User: The target is a low molecular weight protein-tyrosine-phosphatase from Bacillota.

Target sequence: MNVLFVCTGNTCRSPMAQYFFNKIVEEKGLPHEALSVGLFAFDGDPASENAVIAMQEEGIDLSPHKATRIFAEITQQADLILTMGKGHKEALLQLYPELENKVYTLKEYVGEEGDVADPFGGDIEVYRQTAQELKELIQKLIARLEKEGAENGEDSHRG

Starting binder: QFRELFSHMSDEGQVEFIILFFELYPEEKKRHGKHHHHHHHSHHGEEELFEELFMEALLRYWRRQ

Computed backbone of the complex, before any changes:
């Protein structure tokens, strides 16, 4: 399954989600991969410094990340599109109405209310809290994907 | 700087701006931002154009406020 995480700038929230997702699915040997984009990213921008610091404390090197602005082909390649907030979902569906059946907020997809707040303007502690929140949400996401894979057939063995 | 001003907008303001931007410049929904060597001029000019369109749209958005 190809998952696409979406925020505004693709310099903090969505790359954190992408990197947590890819680390965990690789560790578990799951057949999934994530990318991330921003609705209004400046292509090639690095992840924010505080995002890199916070993720390094989680054992993840975010420094190779380069921002990518959303475009039609990348949305078509995704099997599931997960936005950081309801506003991102609303904007995305206005831009690409045909995506309505595969776009959710990350929180609603895992059964939670609210948005993943933008840490912009905060200190490193705000970025640490964002990283921790995303880690927990991604764990729930992956648990859901594992359960759905088990329910779809004979590959239900834990492995 | 216009990037910084955009970043300080509320989430609702950012969504409204994004919608306005693509109403003004609908062709920007179809661009491949990192697509290959469009020839160096093409690729470089595309990002500069995007920044100019961003600036124009942000000024229009603020006039509506």
């Amino acid at each position: 399954m190809n998952v696409l995480f979406v925020c505004t700038g693709n310099t903090c929230r969505s790359p954190m989600a992408q990197y947590f997702f890819n680390k965990i699915v690789e560790e578990k040997g799951l057949p999934h991969e994530a990318l991330s984009v921003g609705l209004f990213a400046f292509d090639g921008d690095p992840a924010s410094e505080n995002a890199v610091i916070a993720m390094q404390e989680e054992g993840i090197d975010l420094s190779p990340h380069k921002a990518t602005r959303i475009f039609a082909e990348i949305t078509q390649q995704a099997d599931l599109i997960l936005t950081m907030g309801k506003g991102h979902k609303e904007a995305l569906l206005q831009l690409y109405p045909e995506l309505e059946n595969k776009v959710y907020t990350l929180k609603e997809y895992v059964g939670e209310e609210g948005d993943v707040a933008d840490p912009f303007g905060g200190d490193i502690e705000v970025y640490r809290q964002t990283a921790q929140e995303l880690k927990e949400l991604i764990q729930k996401l992956i648990a859901r994907l594992e359960k759905e894979g088990a329910e779809n057939g004979e590959d239900s063995h834990r492995g | 700087q216009f990037r910084e001003l955009f970043s300080h907008m509320s989430d609702e303001g950012q969504v409204e701006f994004i919608i306005l931007f693509f109403e003004l410049y609908p062709e920007e929904k179809k661009r491949h931002g990192k697509h290959h060597h469009h020839h160096h001029h093409s690729h470089h000019g595309e990002e500069e154009l995007f920044e100019e369109l961003f600036m124009e749209a942000l000024l229009r958005y603020w006039r509506r406020q």

Model: Every structure and every effect on binding here is a computational prediction, not a measurement.

User: The first round pairs Q14S with F50W. The binder's Gln14 grazes the target's Thr8, and Phe50 rests against the target's Phe40, Phe42 and Arg69. How do these mutations alter the way the binder recognises the target?

Model: Predicted recognition worsens, and the starting design remains the template, the best so far. The variant has no reliable placement on the target. Tryptophan may be too bulky here, but either mutation could be responsible.

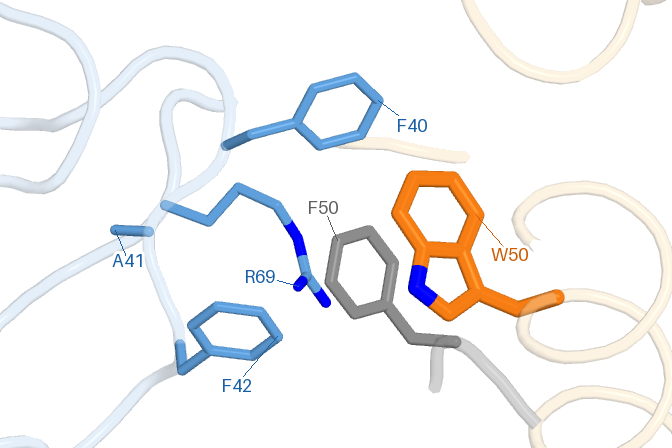
F50W beside the target's Phe40, Ala41, Phe42 and Arg69, with the old side chain gray, the new one orange and target residues blue. These views use one predicted model apiece and draw its polar contacts as dashes; the text counts only contacts that most of the models share.

User: Phe22, in the binder's second helix, lies against the target's Leu95. Would F22N be a step backward?

Model: No, a predicted step forward, and this becomes the template. Asn22 hydrogen-bonds to the target's Gln94, while the binder's Arg31 gains contacts with the target's Arg69, Phe71 and Ala72. A compact amide may suit this partly polar spot better than a large ring.

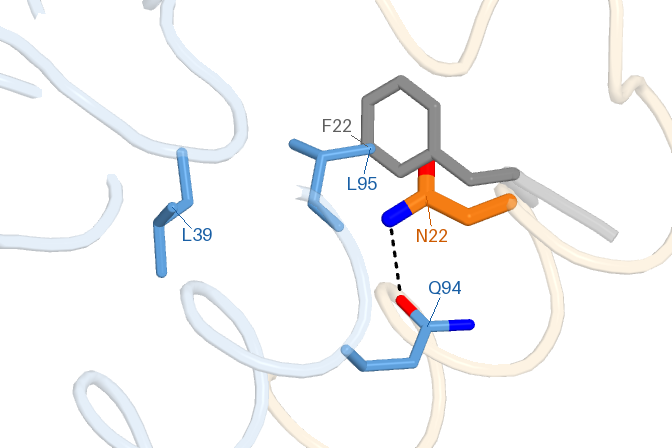
F22N with the target's Leu39, Gln94 and Leu95.

User: Back to Phe50, in the fourth helix, which meets the target's Phe40, Phe42 and Arg69. What does F50V do to affinity?

Model: It lowers the predicted affinity, so Phe50 stays. Valine makes no lasting contact, probably being too short to reach the target's rings. The binder's Phe2 picks up those rings, but its Arg31 loses a salt bridge to the target's Asp43 and a hydrogen bond to the target's Arg69.

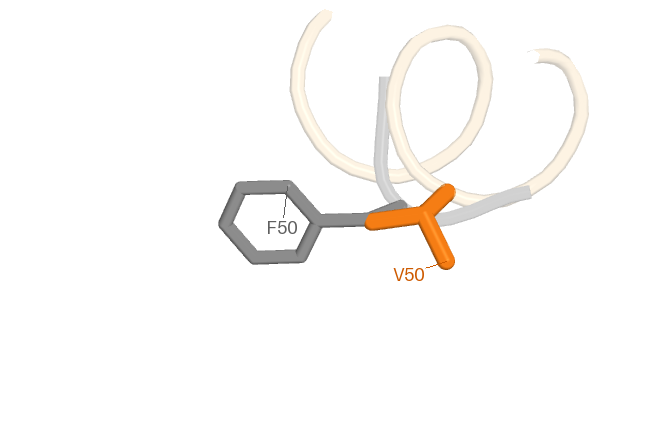
F50V, with the old binder laid onto the new pose and no target residue near enough to draw.

User: The binder's Phe17 touches the target's Phe40. Its Arg31 pairs with the target's Asp43, lies against Arg69 and Phe71, and hydrogen-bonds to the backbone of Arg69 and Ala72. Suppose someone swapped in F17P and R31M. Would that be an upgrade?

Model: No, a large predicted downgrade, with no dependable pose, so the template stands. Proline tends to disrupt helices, and methionine cannot form a salt bridge. Either or both could explain the loss.

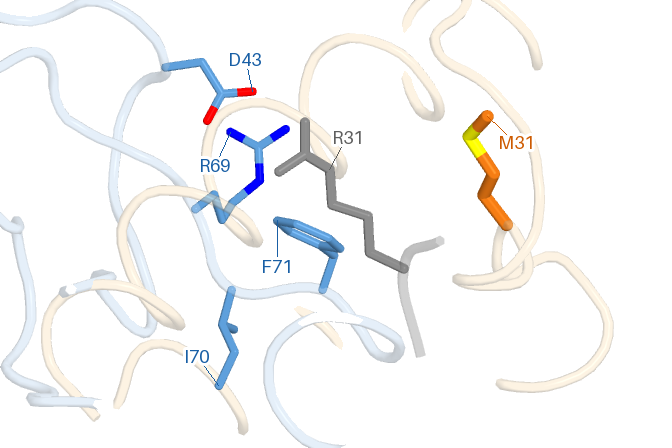
R31M, laid onto the earlier pose, with the target's Asp43, Arg69, Ile70 and Phe71.

User: The binder's Asp11 forms a salt bridge with the target's Arg13 but sits near the target's similarly charged Asp118. Give me a call on D11A: keep, cut, or indifferent?

Model: Cut; predicted binding worsens, and the binder's position becomes uncertain. Alanine removes both the attraction and the repulsion, which suggests that the attraction to Arg13 matters more.

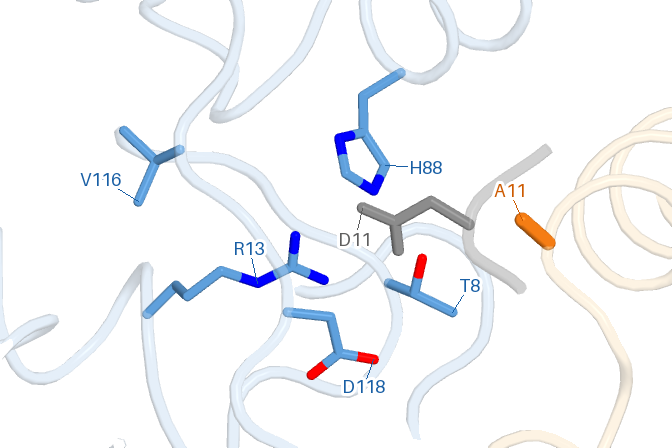
D11A, laid onto the earlier pose, with the target's Thr8, Arg13, His88, Val116 and Asp118.

User: In the second helix, Val15 sits against the target's Gly87, and Phe21 against the target's Phe40. State whether V15H with F21M is favourable or unfavourable for binding.

Model: Strongly unfavourable in the prediction, and both are dropped. No convincing pose emerges. Histidine may fit poorly against Gly87, or methionine may be a weak substitute for ring contact; this round cannot separate the two.

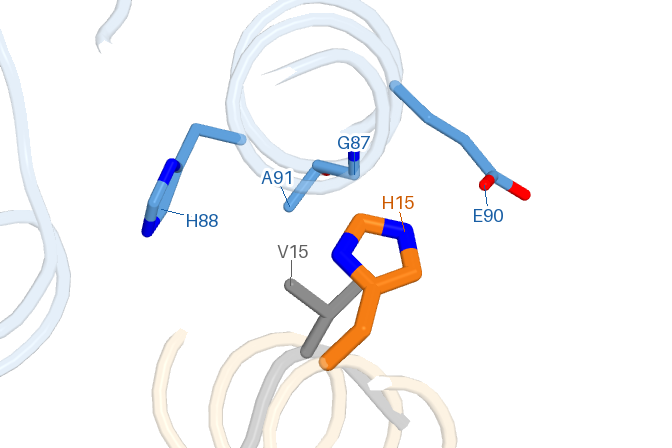
V15H, laid onto the earlier pose, with the target's Gly87, His88, Glu90 and Ala91.

User: Take Phe21 alone, still against the target's Phe40. How does F21Y alter recognition?

Model: Predicted recognition improves, and Tyr21 joins the template. Tyrosine preserves the aromatic contact with Phe40 and adds a hydroxyl. No new partner appears, so the contacts do not explain the gain.

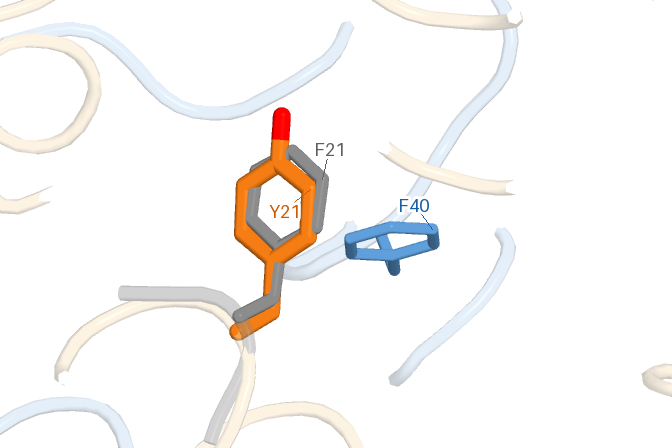
F21Y beside the target's Phe40.

User: The template's Asn22 hydrogen-bonds to the target's Gln94 and leans on its Leu95. Would N22S be a step backward?

Model: Yes, predicted binding worsens sharply, so Asn22 stays. Serine only brushes Leu95, and the hydrogen bond disappears. The binder's Ile19 also loses contacts with the target's Glu90 and Gln94, and its Lys29 leaves Leu95. Serine is probably too short to hold this edge of the interface.

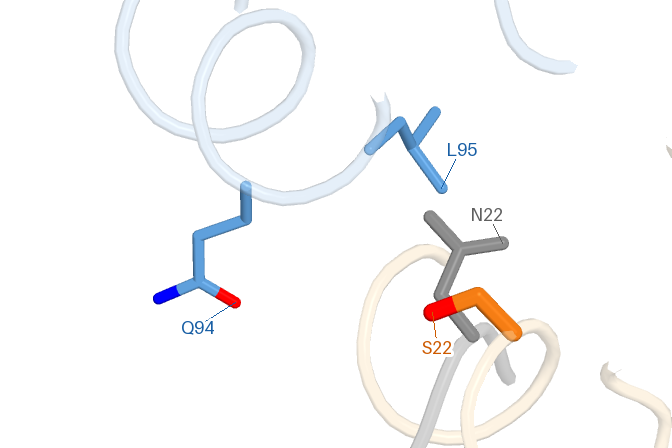
N22S with the target's Gln94 and Leu95.

User: The binder's Val15 touches the target's Gly87, while Tyr25, in a binder loop, has no consistent partner. What do V15I and Y25L together do to affinity?

Model: They raise the predicted affinity, and both enter the template. Ile15 reaches the target's His88 as well as Gly87, while Leu25 remains unengaged. The pose shifts: the binder's Lys30 replaces Lys29 against the target's Leu95 and makes a backbone hydrogen bond to Tyr96, while the binder's His8 leaves the target's Phe120. Isoleucine may fill the space better, though neither mutation can be credited alone.

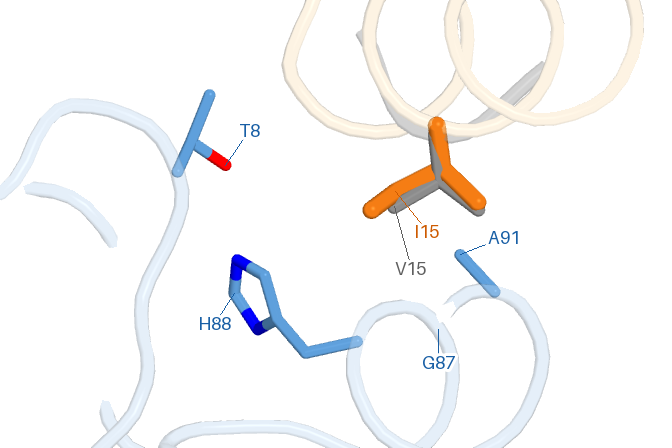
V15I with the target's Thr8, Gly87, His88 and Ala91.

User: The binder's Asp11 now presses against the target's Asp118, like charge beside like charge. Suppose someone swapped in D11E. Would that be an upgrade?

Model: Yes, a predicted upgrade, and it is carried forward. Glu11 forms a salt bridge with the target's Arg13 and hydrogen-bonds to its Thr8 and His88, although Asp118 remains close. The extra methylene probably lets the carboxylate reach these partners. That fits the loss with alanine, which offers neither reach nor charge.

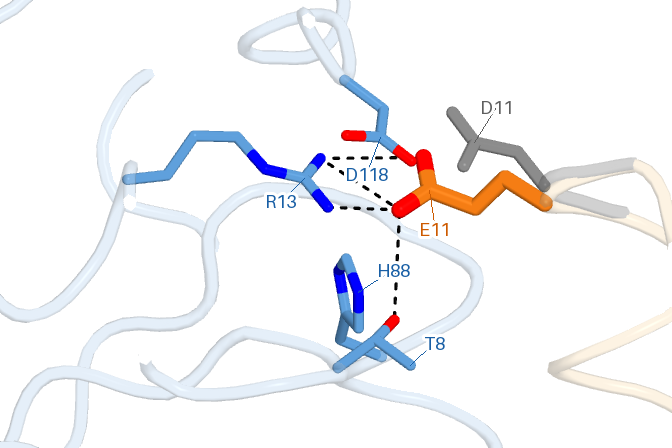
D11E with the target's Thr8, Arg13, His88 and Asp118.

User: The binder's Ile19 nestles against the target's Glu90, Ala91 and Gln94. Your call on I19M: keep, cut, or indifferent?

Model: Indifferent; predicted binding is flat, and the template retains Ile19. Methionine covers the same residues and adds a backbone hydrogen bond with Gln94. Either hydrophobic side chain seems adequate for this surface.

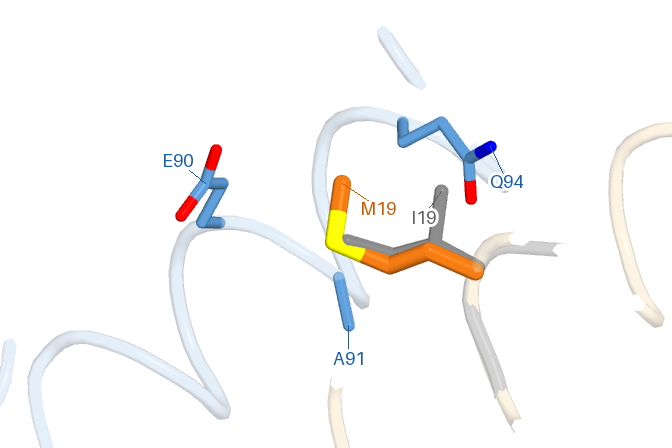
I19M with the target's Glu90, Ala91 and Gln94.

User: Arg3, in the binder's first helix, lies on the target's Phe42 and forms a salt bridge with its Asp45. State whether R3K is favourable or unfavourable.

Model: Neither; it looks neutral in the prediction, and Arg3 stays. Lysine keeps both interactions, presumably because it too offers a long aliphatic stem ending in a positive charge.

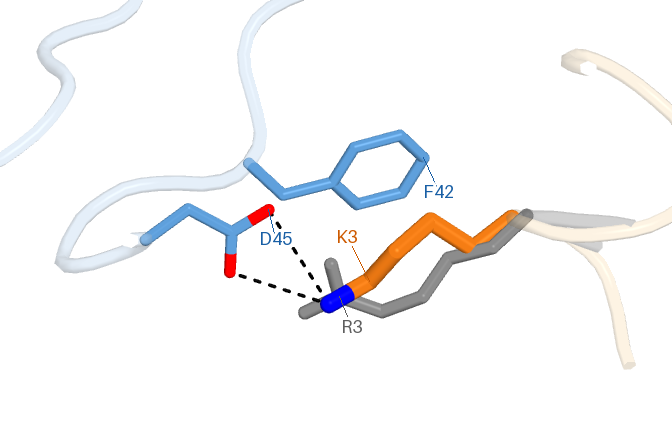
R3K with the target's Phe42 and Asp45.

User: Phe54, in the fourth helix, contacts the target's Phe40. How does F54L alter recognition?

Model: Predicted recognition worsens, so the template is unchanged. Leucine still touches Phe40, and the binder's Phe2 gains contact with the target's Phe40 and Phe42. However, the binder's Glu11 loses its hydrogen bonds to the target's Thr8 and His88. The larger ring may help seat the binder so that those bonds can form.

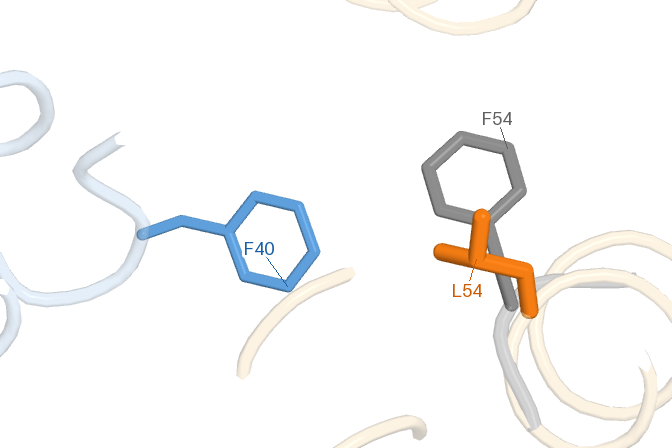
F54L beside the target's Phe40.

User: The binder's Glu23 only skims the target's Gln94. Would E23G be a step backward?

Model: No, more like standing still in predicted binding, and Glu23 is retained. Glycine is just as marginal against Gln94, suggesting that this side chain contributes little to the interface.

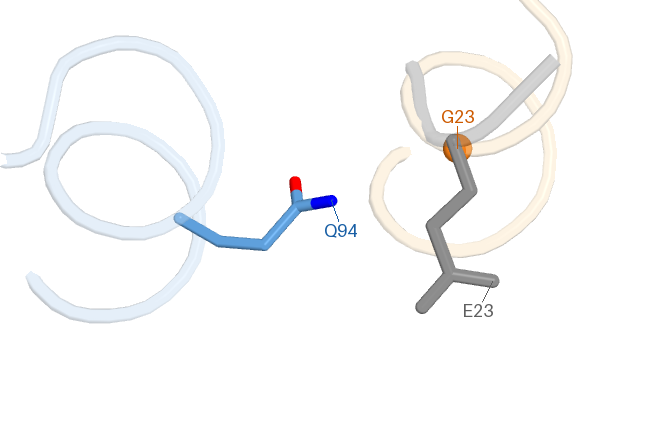
E23G near the target's Gln94.

User: Gly45, in the binder's fourth helix, has no stable contact with the target. What does G45T do to affinity?

Model: Nothing meaningful; predicted affinity holds steady, and the template keeps glycine. Threonine finds no partner either, probably because the position is too far from the target.

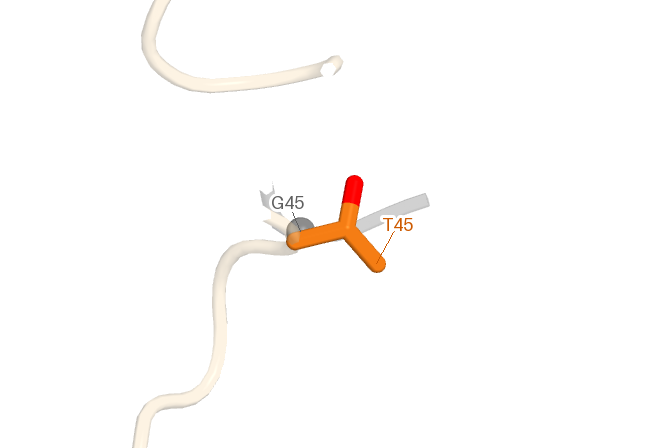
G45T, with no target residue near enough to draw.

User: Gly33, in a binder loop, makes glancing contact with the target's Phe71. Suppose someone swapped in G33Y. Would that be an upgrade?

Model: No, the prediction is more of a wash, and Gly33 stays. Tyrosine settles against the target's Glu73, but this extra contact, perhaps too peripheral, brings no clear benefit.

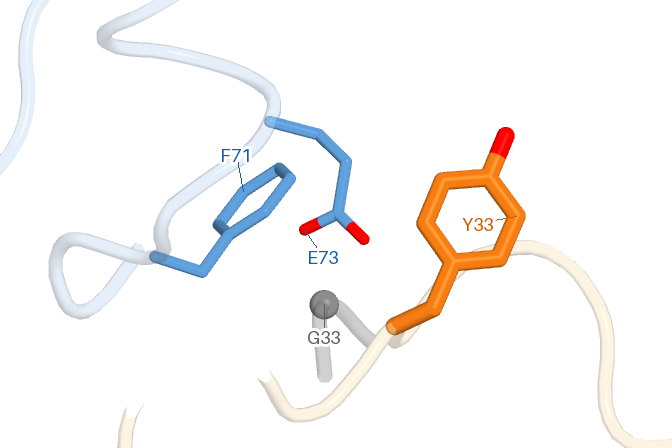
G33Y with the target's Phe71 and Glu73.

User: The binder's Ser7 sits against the target's Phe120, while its Leu24 makes no regular contact. Give me a call on S7Q with L24F: keep, cut, or indifferent?

Model: Cut; predicted binding is much worse. Gln7 still meets Phe120, now joined by the binder's His8, and Phe24 stays out of contact. Elsewhere, the binder's Glu11 no longer rests on the target's Asp118, and its Phe54 leaves the target's Phe40. Added bulk at either position may disturb the fit.

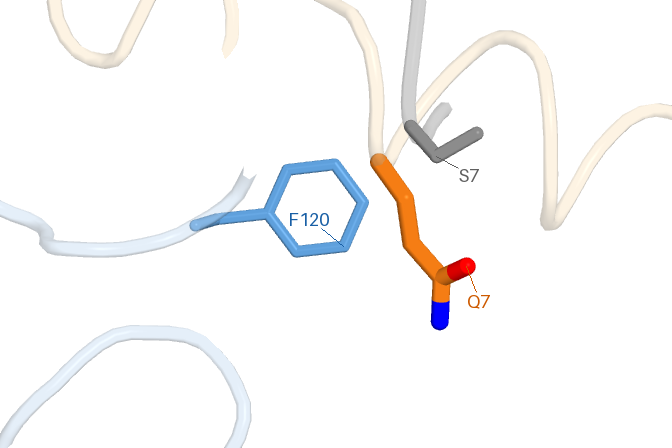
S7Q beside the target's Phe120.

User: The binder's Gln14 lightly touches the target's Thr8. Its Lys30 lies along the target's Leu95 and has a backbone hydrogen bond with Tyr96. State whether Q14Y with K30L is favourable or unfavourable.

Model: The prediction is heavily unfavourable, and neither is adopted. The variant has no trustworthy pose. Tyrosine might crowd the area around Thr8, or leucine might lack lysine's useful reach, but the cause is unresolved.

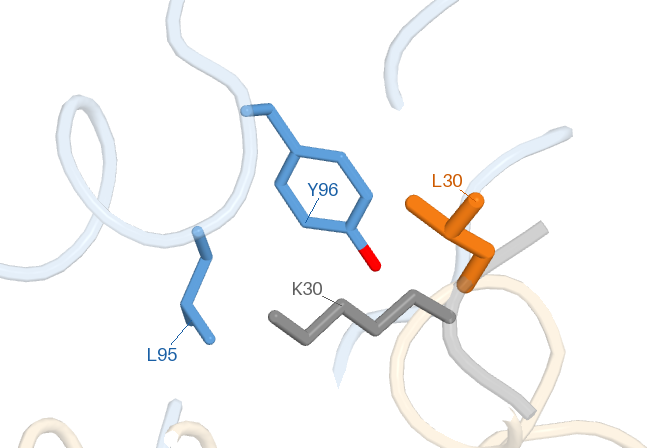
K30L with the target's Leu95 and Tyr96.

User: Which design is best overall?

Model: The template from the tenth round, carrying D11E, V15I, F21Y, F22N and Y25L. It is predicted to bind far better than the starting design, with a confidently modelled interface.

Final binder: QFRELFSHMSEEGQIEFIILYNELLPEEKKRHGKHHHHHHHSHHGEEELFEELFMEALLRYWRRQ

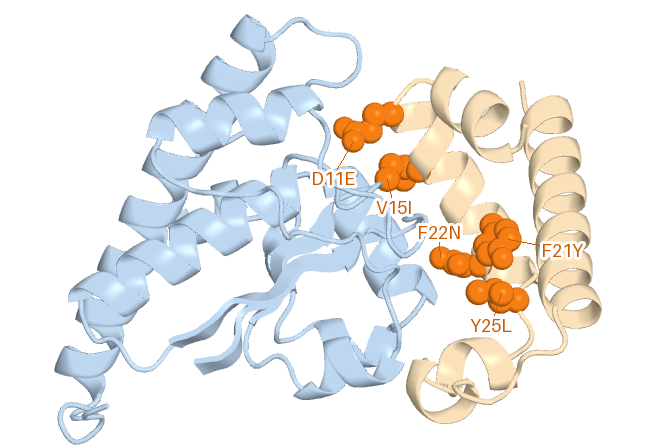
The whole final complex, with the target pale blue, the binder pale orange and the side chains that differ from the start as orange spheres.

User: What does this target want from a binder?

Model: The predictions favour a hydrophobic, largely aromatic cluster around the target's Phe40, supplied by the binder's Phe6, Phe17, Ile18, Tyr21, Phe50 and Phe54. Tyrosine is preferred to phenylalanine at 21, and phenylalanine to smaller aliphatic residues at 50 and 54.

They also favour glutamate at binder position 11, long enough to reach the target's Thr8, Arg13 and His88. Along the target's surface from Gly87 to Leu95, the best design places isoleucine at 15, isoleucine at 19, where methionine does as well, and asparagine at 22. At the edges, arginine or lysine at 3 complements the target's Phe42 and Asp45. The binder's Ser7 meets the target's Phe120, its Lys30 meets Leu95 and Tyr96, and its Lys34 meets Asp43 and Phe71. Binder positions 23, 33 and 45 tolerate the mutations tried.

The predictions argue against removing the acid at 11, shortening 22 to serine, or shrinking the rings at 50 and 54. Proline within the second helix and bulkier residues at 7, 14 or 24 also call for caution, though each appears only in a paired mutation.